Mutating an antibody against a Tilletia redoxin domain-containing protein

This site on a redoxin domain-containing protein from Tilletia poses a mixed chemical problem. Oily side chains lie among acids and small polar groups, so an antibody Fv must bury the former while replacing the hydrogen bonds that water offers the rest. Every structure and binding effect here is a computed estimate, not a measurement.

Target sequence: MSAINKLKSAIHPTIKEGSPFSPKPLLKENDPANANVSLENPTQGTIVVLGVPGAFSSTCSNQVPGYIEHAEQLKAKGVQNVYVVAINDVFVTKAWAEKLGADKTGGFVRILADDTGKFTQSLGLDFDATGLLGSHRPKRYAAIVSAGILKKLVVEEDPTQVQFTGAASVLSHL

Starting Fv: VH: EVQLVESGGGLVQPGGSLRLSCAASGFDFKYSGMSWVRQAPGKGLEWVSVIQGRGSANYADSVKGRFTISRHNSKNTLYLQMNSLRAEDTAVYYCARGSNVLDVWGQGTTVTVSS VL: DIVMTQSPSFLSASVGDRVTITCRASQGIYYFLAWYQQKPGKAPKLLIYAASKLQSGVPSRFSGSGSGTEFTLTISSLQPEDFATYYCQQYDFNGITTFGQGTKLEIK

The predicted pose of the binder on its target:
Amino acid sequence: MSAINKLKSAIHPTIKEGSPFSPKPLLKENDPANANVSLENPTQGTIVVLGVPGAFSSTCSNQVPGYIEHAEQLKAKGVQNVYVVAINDVFVTKAWAEKLGADKTGGFVRILADDTGKFTQSLGLDFDATGLLGSHRPKRYAAIVSAGILKKLVVEEDPTQVQFTGAASVLSHL
Amino acid sequence: EVQLVESGGGLVQPGGSLRLSCAASGFDFKYSGMSWVRQAPGKGLEWVSVIQGRGSANYADSVKGRFTISRHNSKNTLYLQMNSLRAEDTAVYYCARGSNVLDVWGQGTTVTVSS
Amino acid sequence: DIVMTQSPSFLSASVGDRVTITCRASQGIYYFLAWYQQKPGKAPKLLIYAASKLQSGVPSRFSGSGSGTEFTLTISSLQPEDFATYYCQQYDFNGITTFGQGTKLEIK
Repeated sequence: MSAINKLKSAIHPTIKEGSPFSPKPLLKENDPANANVSLENPTQGTIVVLGVPGAFSSTCSNQVPGYIEHAEQLKAKGVQNVYVVAINDVFVTKAWAEKLGADKTGGFVRILADDTGKFTQSLGLDFDATGLLGSHRPKRYAAIVSAGILKKLVVEEDPTQVQFTGAASVLSHL
Repeated sequence: EVQLVESGGGLVQPGGSLRLSCAASGFDFKYSGMSWVRQAPGKGLEWVSVIQGRGSANYADSVKGRFTISRHNSKNTLYLQMNSLRAEDTAVYYCARGSNVLDVWGQGTTVTVSS
Repeated sequence: DIVMTQSPSFLSASVGDRVTITCRASQGIYYFLAWYQQKPGKAPKLLIYAASKLQSGVPSRFSGSGSGTEFTLTISSLQPEDFATYYCQQYDFNGITTFGQGTKLEIK
């Protein structure tokens, strides 16, 4: 596979609506030595997975609180958890969760570290942000997963903006 | 239909203060970032300030410490408090929707700082 | 700070011409660039975002390209209503932004 074909493959999402959602790479939440959060075998209910380009960025820090504010509406639609995935180490993502109040949601909104980037890469939802952010980062996406199946995937065309991946937009798909 | 209407411009002496307002309608204001952009007579566009829906703000260096952006989400209103005004602050001030890409603009309000 | 430099500062062209305006960033900005049109006495209007994405309602004769530090706005067949000043804008994840100095397009 040529370098150009590998670049074309990396630009397009590999995960498709209607497919099983079963990413194998583990995520970290509280302990840098312990990658113990798995989304490989989600429950029979509904979860929302949010990819964000960077913890503490202004855009991400204005998107995520919308999910905390809409927690009751999301739960009423059957959402069991909202998982926010950032390519940062767990020290960063834990501090960010505390600043946003995600740690006070009783586990409804959880901010998770994909410090190796392998979770995001396994979904085909990374982009090269090395010159600006120092690494590949998640695209800004919202994935609605029910009974282990990707029901809806929304990816922002411009990862600096929240046009379609905010809580109100995700609610409209539920 | 999305509309932004600025007001509060006028003539003010150097060192004075002025508060601009921007009335927003036609969209969910509290979830949108909002920006101020100014244009001095015969000059190009200059970004002034941004405020996120939840109140986090950034400023251009030329106005930092003198200008304060704020918002009242239940009134759908954006504000710019301008203190310690200088002649170089003379411009048309535009309200714009967006924190990055500015997809809707108001008509502008004129601020003239002159003795 | 990132400096955005447009060229040319002035451009004169005839109806039907293909027009290209260039914007150069002082450092890499990936594709996070927008183009705006401003007609005399009016507010700016968004044309292009993310370097190449056409804003809804903008005629297809407008297109954008580039990434990194070099960007172009192209009008494929100039129309009389395209007389205006054009601005590029770099943006980021924190809402901090800078504009180019502008390119005034006059129609012969």

Numbering is sequential along each chain. Binder residues are marked VH or VL, and unmarked residues belong to the target. Each variant is made from, and compared with, the best design so far, the incumbent.

Variant 1. Assume VH p.Ser56Asn + p.Asn100Ser were introduced. VH Ser56 (CDR-H2) grazes Ser58, and VH Asn100 (CDR-H3) hydrogen-bonds to the Thr160 backbone. Is binding predicted to drop? Result: No, it is predicted to rise, and both mutations are kept. VH Ser100 hydrogen-bonds to Thr160, VH Asn56 also brushes Ser61, and VL Phe32 gains Phe127. A shorter polar side chain may let the surfaces settle closer, though neither mutation is tested alone.

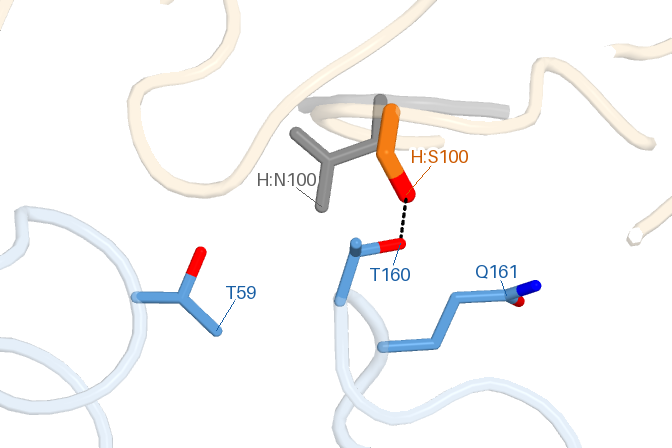
VH p.Asn100Ser beside Thr59, Thr160 and Gln161, with the old side chain gray, the new one orange and target residues blue. Throughout, dashed lines are the polar contacts of just the one model drawn; some don't hold up in repeat predictions, and the text doesn't count them.

Variant 2. Rate VH p.Ser32Ala + VL p.Tyr31Ile as a modification to binding. VH Ser32 (CDR-H1) has no lasting target contact, while VL Tyr31 (CDR-L1) rests against Pro159. Result: Most likely beneficial, by prediction, and both join the incumbent. Neither new residue holds a contact, but VL Phe32 gains Asp158 and VL Lys53 reaches Glu157, while VL Tyr30 loses Asp128. The benefit appears indirect, perhaps from neighbours repositioning.

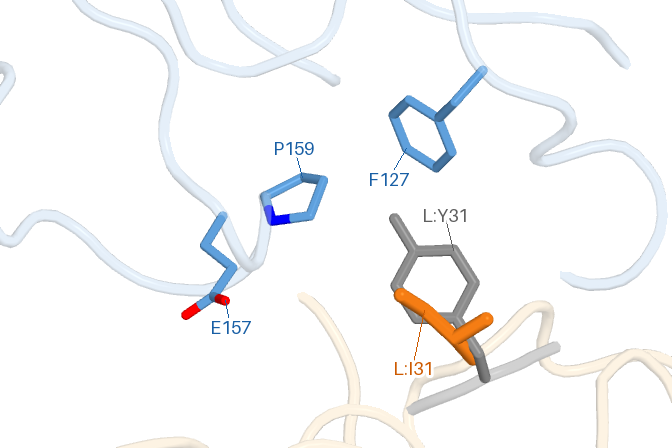
VL p.Tyr31Ile with Phe127, Glu157 and Pro159.

Variant 3. With VL p.Gly28Thr + p.Tyr49Lys, is binding tightened or loosened? VL Gly28 (CDR-L1) skims Gly131 and Leu132, and framework VL Tyr49 hydrogen-bonds to Glu157. Result: Greatly loosened, by the look of the model. VL Thr28 meets Gly131, but VL Lys49 only brushes Gln161 and Gln163, forming no salt bridge with Glu157. The lost tyrosine bond is a plausible cause.

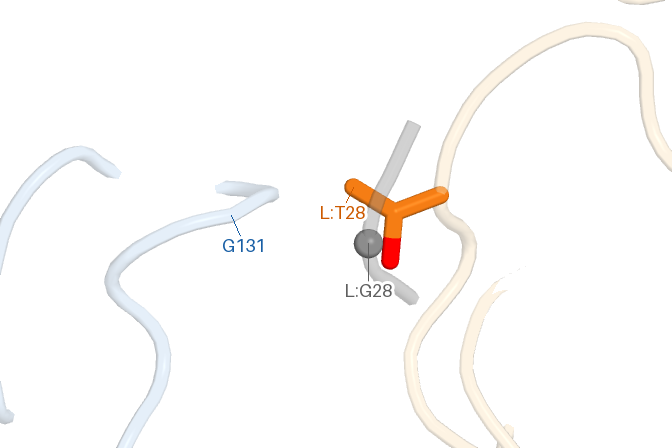
VL p.Gly28Thr with Gly131.

Variant 4. Assume VH p.Asn56Ser + VL p.Asp92Tyr were introduced. VH Asn56 lightly touches Ser58, Ser61 and Asn62, and VL Asp92 (CDR-L3) grazes Thr160. Is binding predicted to drop? Result: Yes, it is predicted to drop sharply, and the Fv can no longer be placed reliably. The starting design accommodates VH Ser56, so suspicion falls on the tyrosine, which adds bulk and removes a charge.

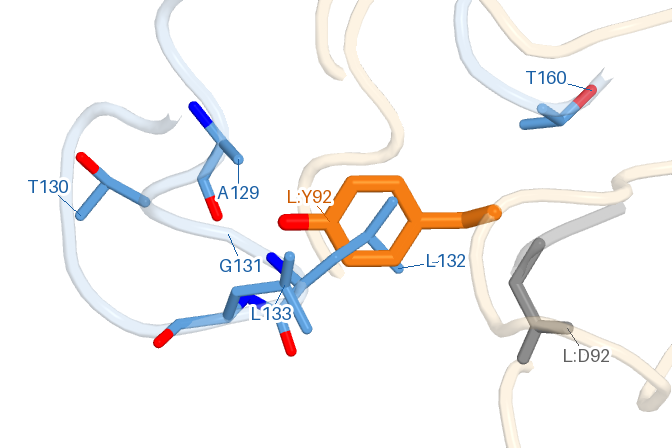
VL p.Asp92Tyr laid onto the earlier design's pose, with Ala129 through Leu133 and Thr160.

Variant 5. Rate VH p.Arg54Gly + p.Val101Ile. VH Arg54 (CDR-H2) lies along Asn62 and Pro65, hydrogen-bonds with Asn62 and forms a salt bridge with Glu69. VH Val101 (CDR-H3) skims Asp158 and Gln161. Result: Most likely very harmful to predicted binding. VH Ile101 presses against Gln161, but VH Gly54 keeps only a faint touch on Asn62. Losing both arginine's reach and its charge probably outweighs the added packing.

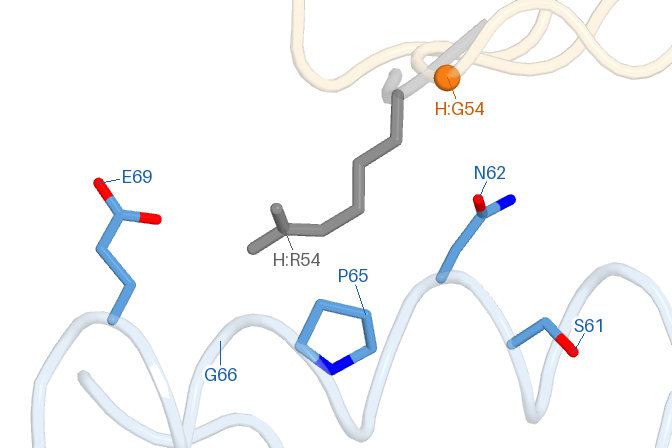
VH p.Arg54Gly with Asn62, Pro65 and Glu69.

Variant 6. With VL p.Tyr30Met + p.Asp92Asn, is binding tightened or loosened? VL Tyr30 (CDR-L1) leans on Phe127, and VL Asp92 sits at the edge of Thr160. Result: Loosened, the prediction suggests. VL Met30 spreads across Phe127, Ala129, Gly131 and Leu132, and VL Asn92 brushes Leu132 and Thr160. However, VL Gln27 loses its hydrogen bond to Gly131, and VH Arg54 loses part of its hold on Asn62. Broader local contact may come at the expense of fit elsewhere.

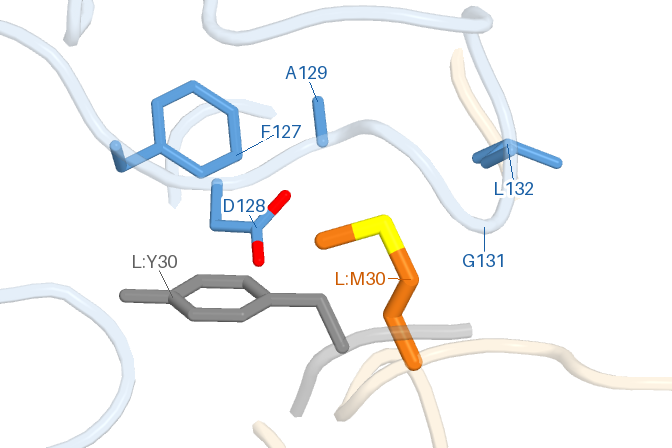
VL p.Tyr30Met with Phe127, Ala129, Gly131 and Leu132.

Variant 7. Assume VH p.Arg54Lys + VL p.Asn94Thr were introduced. VH Arg54 spans Asn62, Pro65 and Glu69, while VL Asn94 (CDR-L3) contacts Ser58 and hydrogen-bonds to its backbone. Is binding predicted to drop? Result: Yes, it is predicted to drop. VH Lys54 keeps the salt bridge and its own backbone bond to Asn62, but loses the packing and the other hydrogen bonding. VL Thr94 merely grazes Ser58. Charge alone may not replace arginine's flat guanidinium group, though either mutation could contribute.

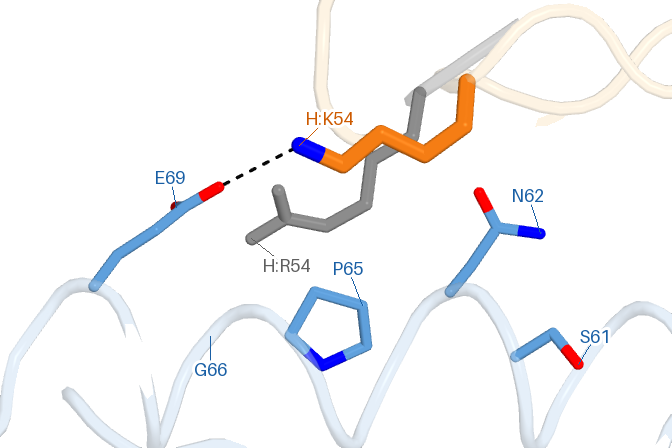
VH p.Arg54Lys with Asn62, Pro65 and Glu69.

Variant 8. Rate VH p.Gly53Thr + p.Ser100Met. VH Gly53 (CDR-H2) skims Asn62, and VH Ser100 hydrogen-bonds to Thr160. Result: Most likely very harmful, as modelled. VH Thr53 adds no contact, and VH Met100 only brushes Thr59, Thr160 and Gln161, without the hydrogen bond. VH Gln52 and VH Arg54 also lose interactions with Asn62. Either larger side chain might push the surfaces apart.

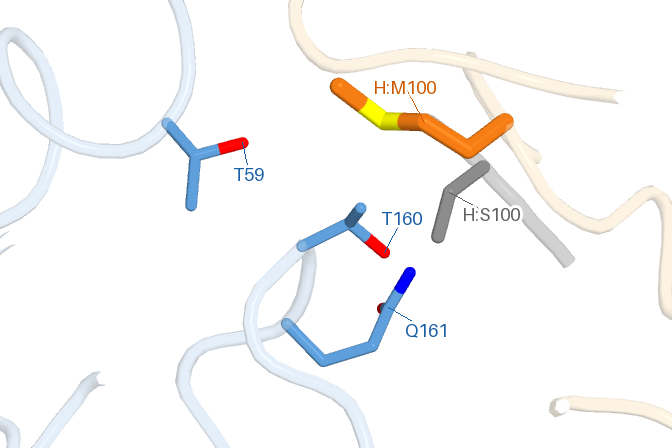
VH p.Ser100Met with Thr59, Thr160 and Gln161.

Variant 9. With VL p.Tyr30Arg + p.Phe93Ser, is binding tightened or loosened? VL Tyr30 contacts Phe127. VL Phe93 (CDR-L3) nestles among Pro53, Phe127, Leu133, Pro159 and Thr160, its backbone bonding to Ser58 and Thr59. Result: Drastically loosened, by prediction, with no dependable placement of the Fv. Both rings give way to polar groups, and serine is presumably too small to fill the largely nonpolar hollow.

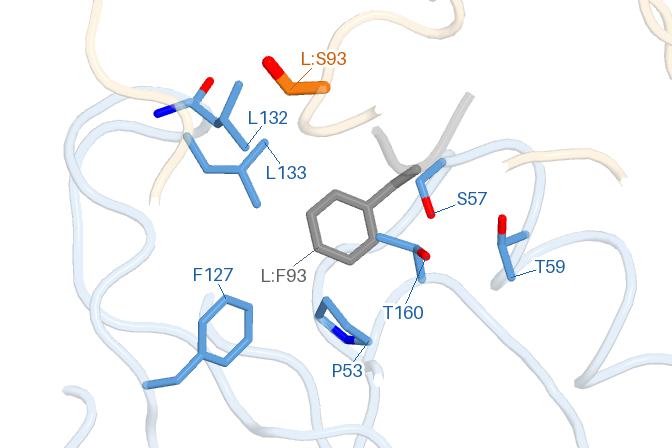
VL p.Phe93Ser laid onto the earlier design's pose, with Pro53, Thr59, Phe127, Leu133 and Thr160.

Variant 10. Assume VH p.Asp28Asn + VL p.Asn94Gly were introduced. VH Asp28 (CDR-H1) makes no persistent contact, and VL Asn94 hydrogen-bonds to the Ser58 backbone. Is binding predicted to drop? Result: No, it is predicted to rise, and both are carried forward. VH Asn28 remains out of contact. VL Gly94 gives up the bond and skims Ser58 and Thr59, while VH Gln52 gains a hydrogen bond to Thr59. Glycine may make room for it, although the charge removed from VH could also matter.

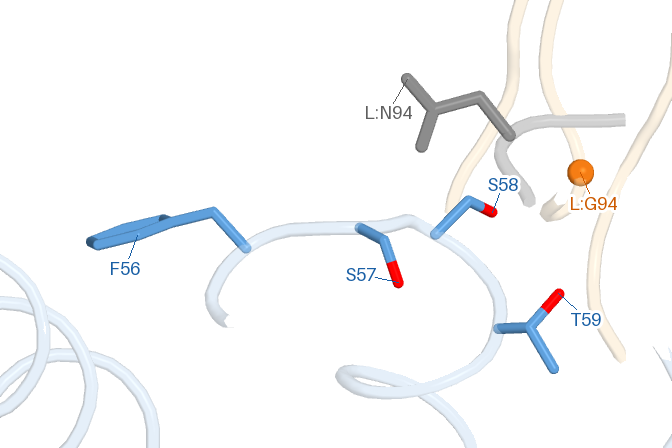
VL p.Asn94Gly with Ser57, Ser58 and Thr59.

Variant 11. Rate VH p.Arg54Asn + VL p.Ile29Leu. VH Arg54 engages Asn62, Pro65 and Glu69, while VL Ile29 (CDR-L1) grazes Leu132. Result: Most likely harmful to computed binding. VL Leu29 behaves much as before, but VH Asn54 just brushes Ser61 and Asn62, and VH Gln52 loses its Thr59 bond. A short, neutral amide seems a poor substitute where Glu69 invites a long cation.

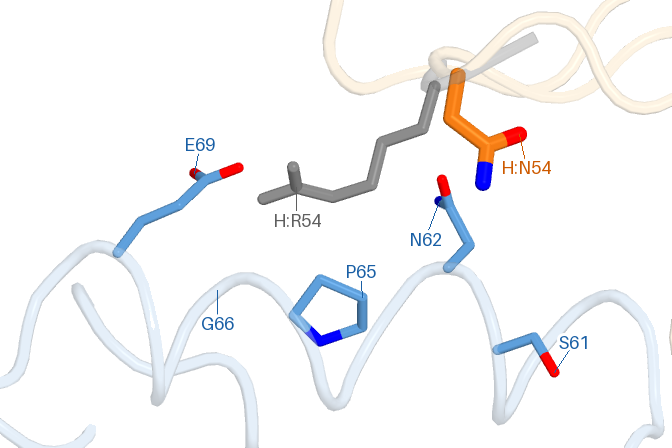
VH p.Arg54Asn with Ser61, Asn62, Pro65 and Glu69.

Variant 12. With VH p.Ser99Val + VL p.Phe32Ala, is binding tightened or loosened? VH Ser99 (CDR-H3) skims Thr59, and VL Phe32 (CDR-L1) covers Phe127, Leu132 and Asp158 through Thr160. Result: Loosened, to judge from the model. VH Val99 still skims Thr59, VL Ala32 retains only slight contact with Thr160, and VH Ser100 loses its hydrogen bond. Neighbours pick up Leu132 and Pro159, but apparently cannot replace the ring.

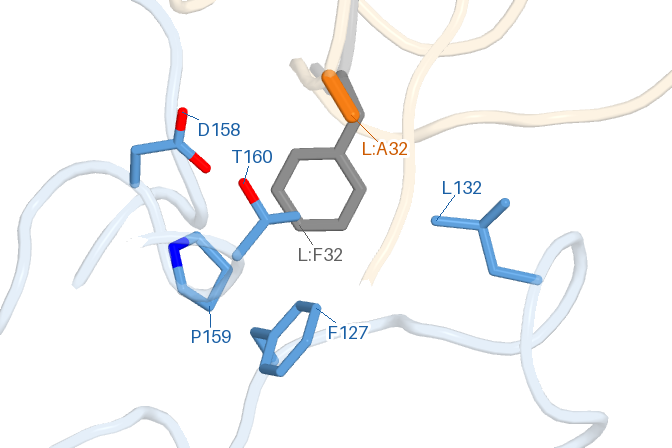
VL p.Phe32Ala with Phe127, Leu132, Asp158, Pro159 and Thr160.

Variant 13. Assume VH p.Ser100Val + VL p.Gly94Ser were introduced. VH Ser100 hydrogen-bonds to Thr160, and VL Gly94 lies lightly against Ser58 and Thr59. Is binding predicted to drop? Result: Yes, a drop is predicted. VH Val100 contacts Thr160 and Gln161 without hydrogen bonding, and VL Ser94 grazes Ser58. The bond from VH Gln52 to Thr59 disappears, as does the salt bridge from VL Lys53 to Glu157. Nonpolar contact seems not to repay these polar losses.

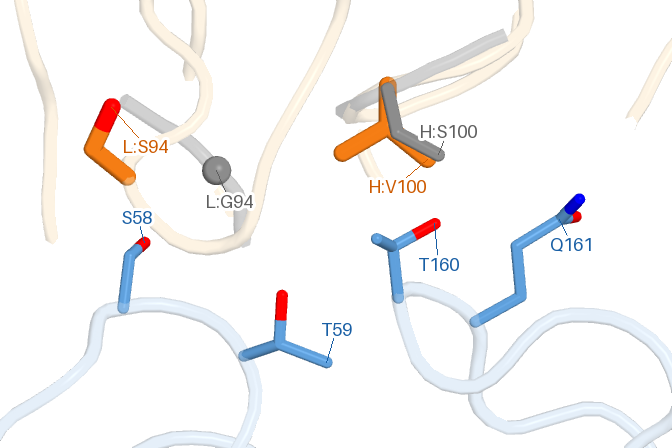
VH p.Ser100Val + VL p.Gly94Ser with Ser58, Thr59, Thr160 and Gln161.

Variant 14. Rate VL p.Phe93Val + p.Gly94His. VL Phe93 fills the hollow lined by Pro53, Phe127, Leu133, Pro159 and Thr160, and VL Gly94 skims Ser58 and Thr59. Result: Most likely very harmful, by prediction. VL His94 meets Ser57 and hydrogen-bonds to the Ser58 backbone. VL Val93 keeps its backbone bonds to Thr59 but no longer reaches Phe127, Leu133 or Pro159. The hollow probably needs size as well as oiliness.

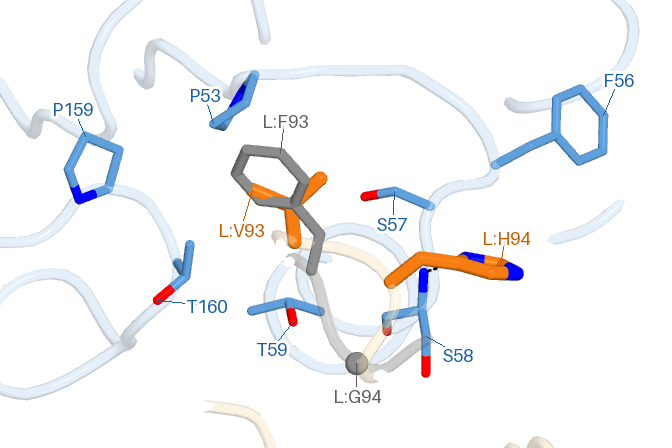
VL p.Phe93Val + p.Gly94His with Pro53, Ser57, Ser58, Thr59, Pro159 and Thr160.

Variant 15. With VL p.Gly28Arg + p.Asp92Glu, is binding tightened or loosened? VL Gly28 brushes Gly131 and Leu132, and VL Asp92 grazes Thr160. Result: Seemingly neither in the prediction, so the incumbent stays. VL Arg28 forms a salt bridge with Asp128 and contacts Thr130, while VL Glu92 preserves the charge and light touch. The new ion pair may barely repay the cost of shedding water and immobilizing arginine.

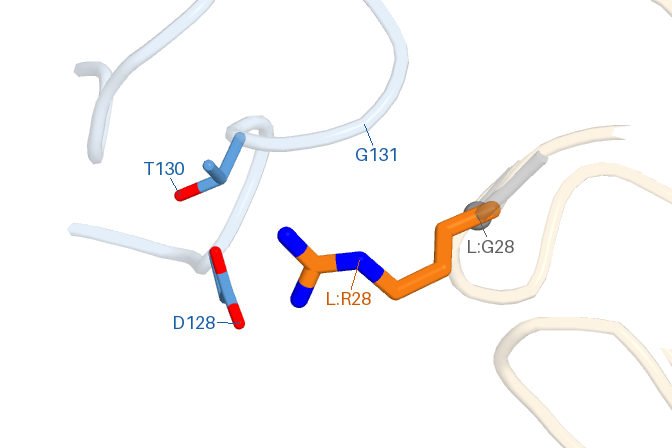
VL p.Gly28Arg with Asp128, Thr130 and Gly131.

Variant 16. Assume VL p.Tyr30Ser + p.Asp92Ser were introduced. VL Tyr30 rests against Phe127, and VL Asp92 skims Thr160. Is binding predicted to drop? Result: Yes, it is predicted to fall. VL Ser30 trades the ring contact for a hydrogen bond to the Asp128 backbone, and VL Ser92 still skims Thr160. Either the lost ring or the lost charge could be responsible.

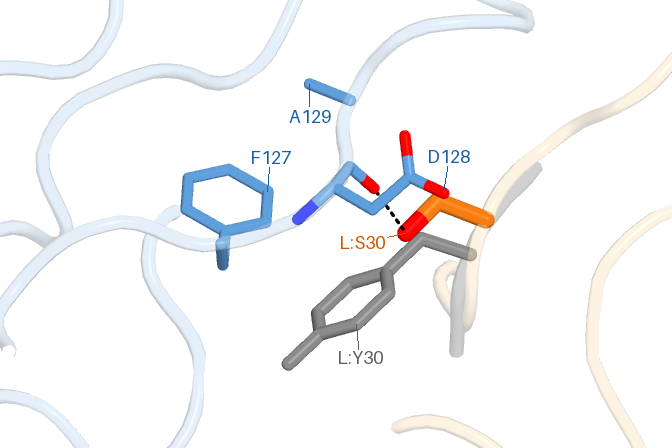
VL p.Tyr30Ser with Phe127, Asp128 and Ala129.

The best design overall is variant 10, predicted to bind far better than the start, with a confidently modelled interface. It carries VH p.Asp28Asn + p.Ser32Ala + p.Ser56Asn + p.Asn100Ser and VL p.Tyr31Ile + p.Asn94Gly.

Final Fv: VH: EVQLVESGGGLVQPGGSLRLSCAASGFNFKYAGMSWVRQAPGKGLEWVSVIQGRGNANYADSVKGRFTISRHNSKNTLYLQMNSLRAEDTAVYYCARGSSVLDVWGQGTTVTVSS VL: DIVMTQSPSFLSASVGDRVTITCRASQGIYIFLAWYQQKPGKAPKLLIYAASKLQSGVPSRFSGSGSGTEFTLTISSLQPEDFATYYCQQYDFGGITTFGQGTKLEIK

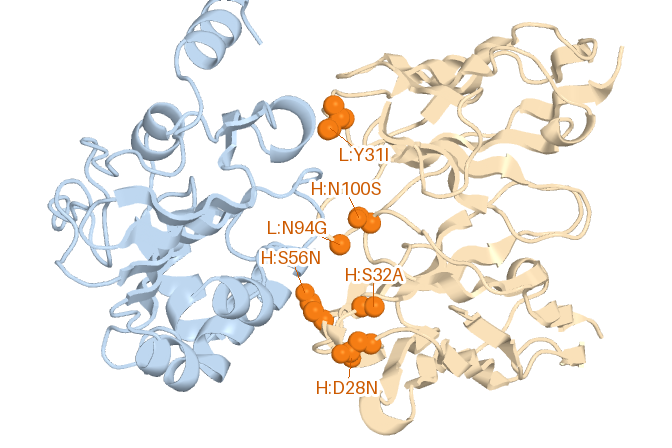
The whole final complex, with the target pale blue, the binder pale orange and side chains that differ from the start as orange spheres.

Because every variant pairs mutations, preferences at single positions remain inferences. The predictions favor aromatic rings over the target's nonpolar patch: VL Phe93 in the hollow, VL Phe32 across Leu132 and Pro159, and VL Tyr30 against Phe127. Around that patch they favor VH Arg54 reaching Asn62 and Glu69, VH Gln52 bonding to Ser58 and Thr59, and a small polar VH Ser100 at Thr160. Glycine at VL 94 and an acid at VL 92 fare best, while VL Tyr91 pairs with Asp158 and VL Lys53 with Glu157. The predictions discourage shrinking the rings, replacing VH Arg54 or VL Tyr49, adding bulk at VL 92, and exchanging the hydrogen bond at VH 100 for nonpolar contact.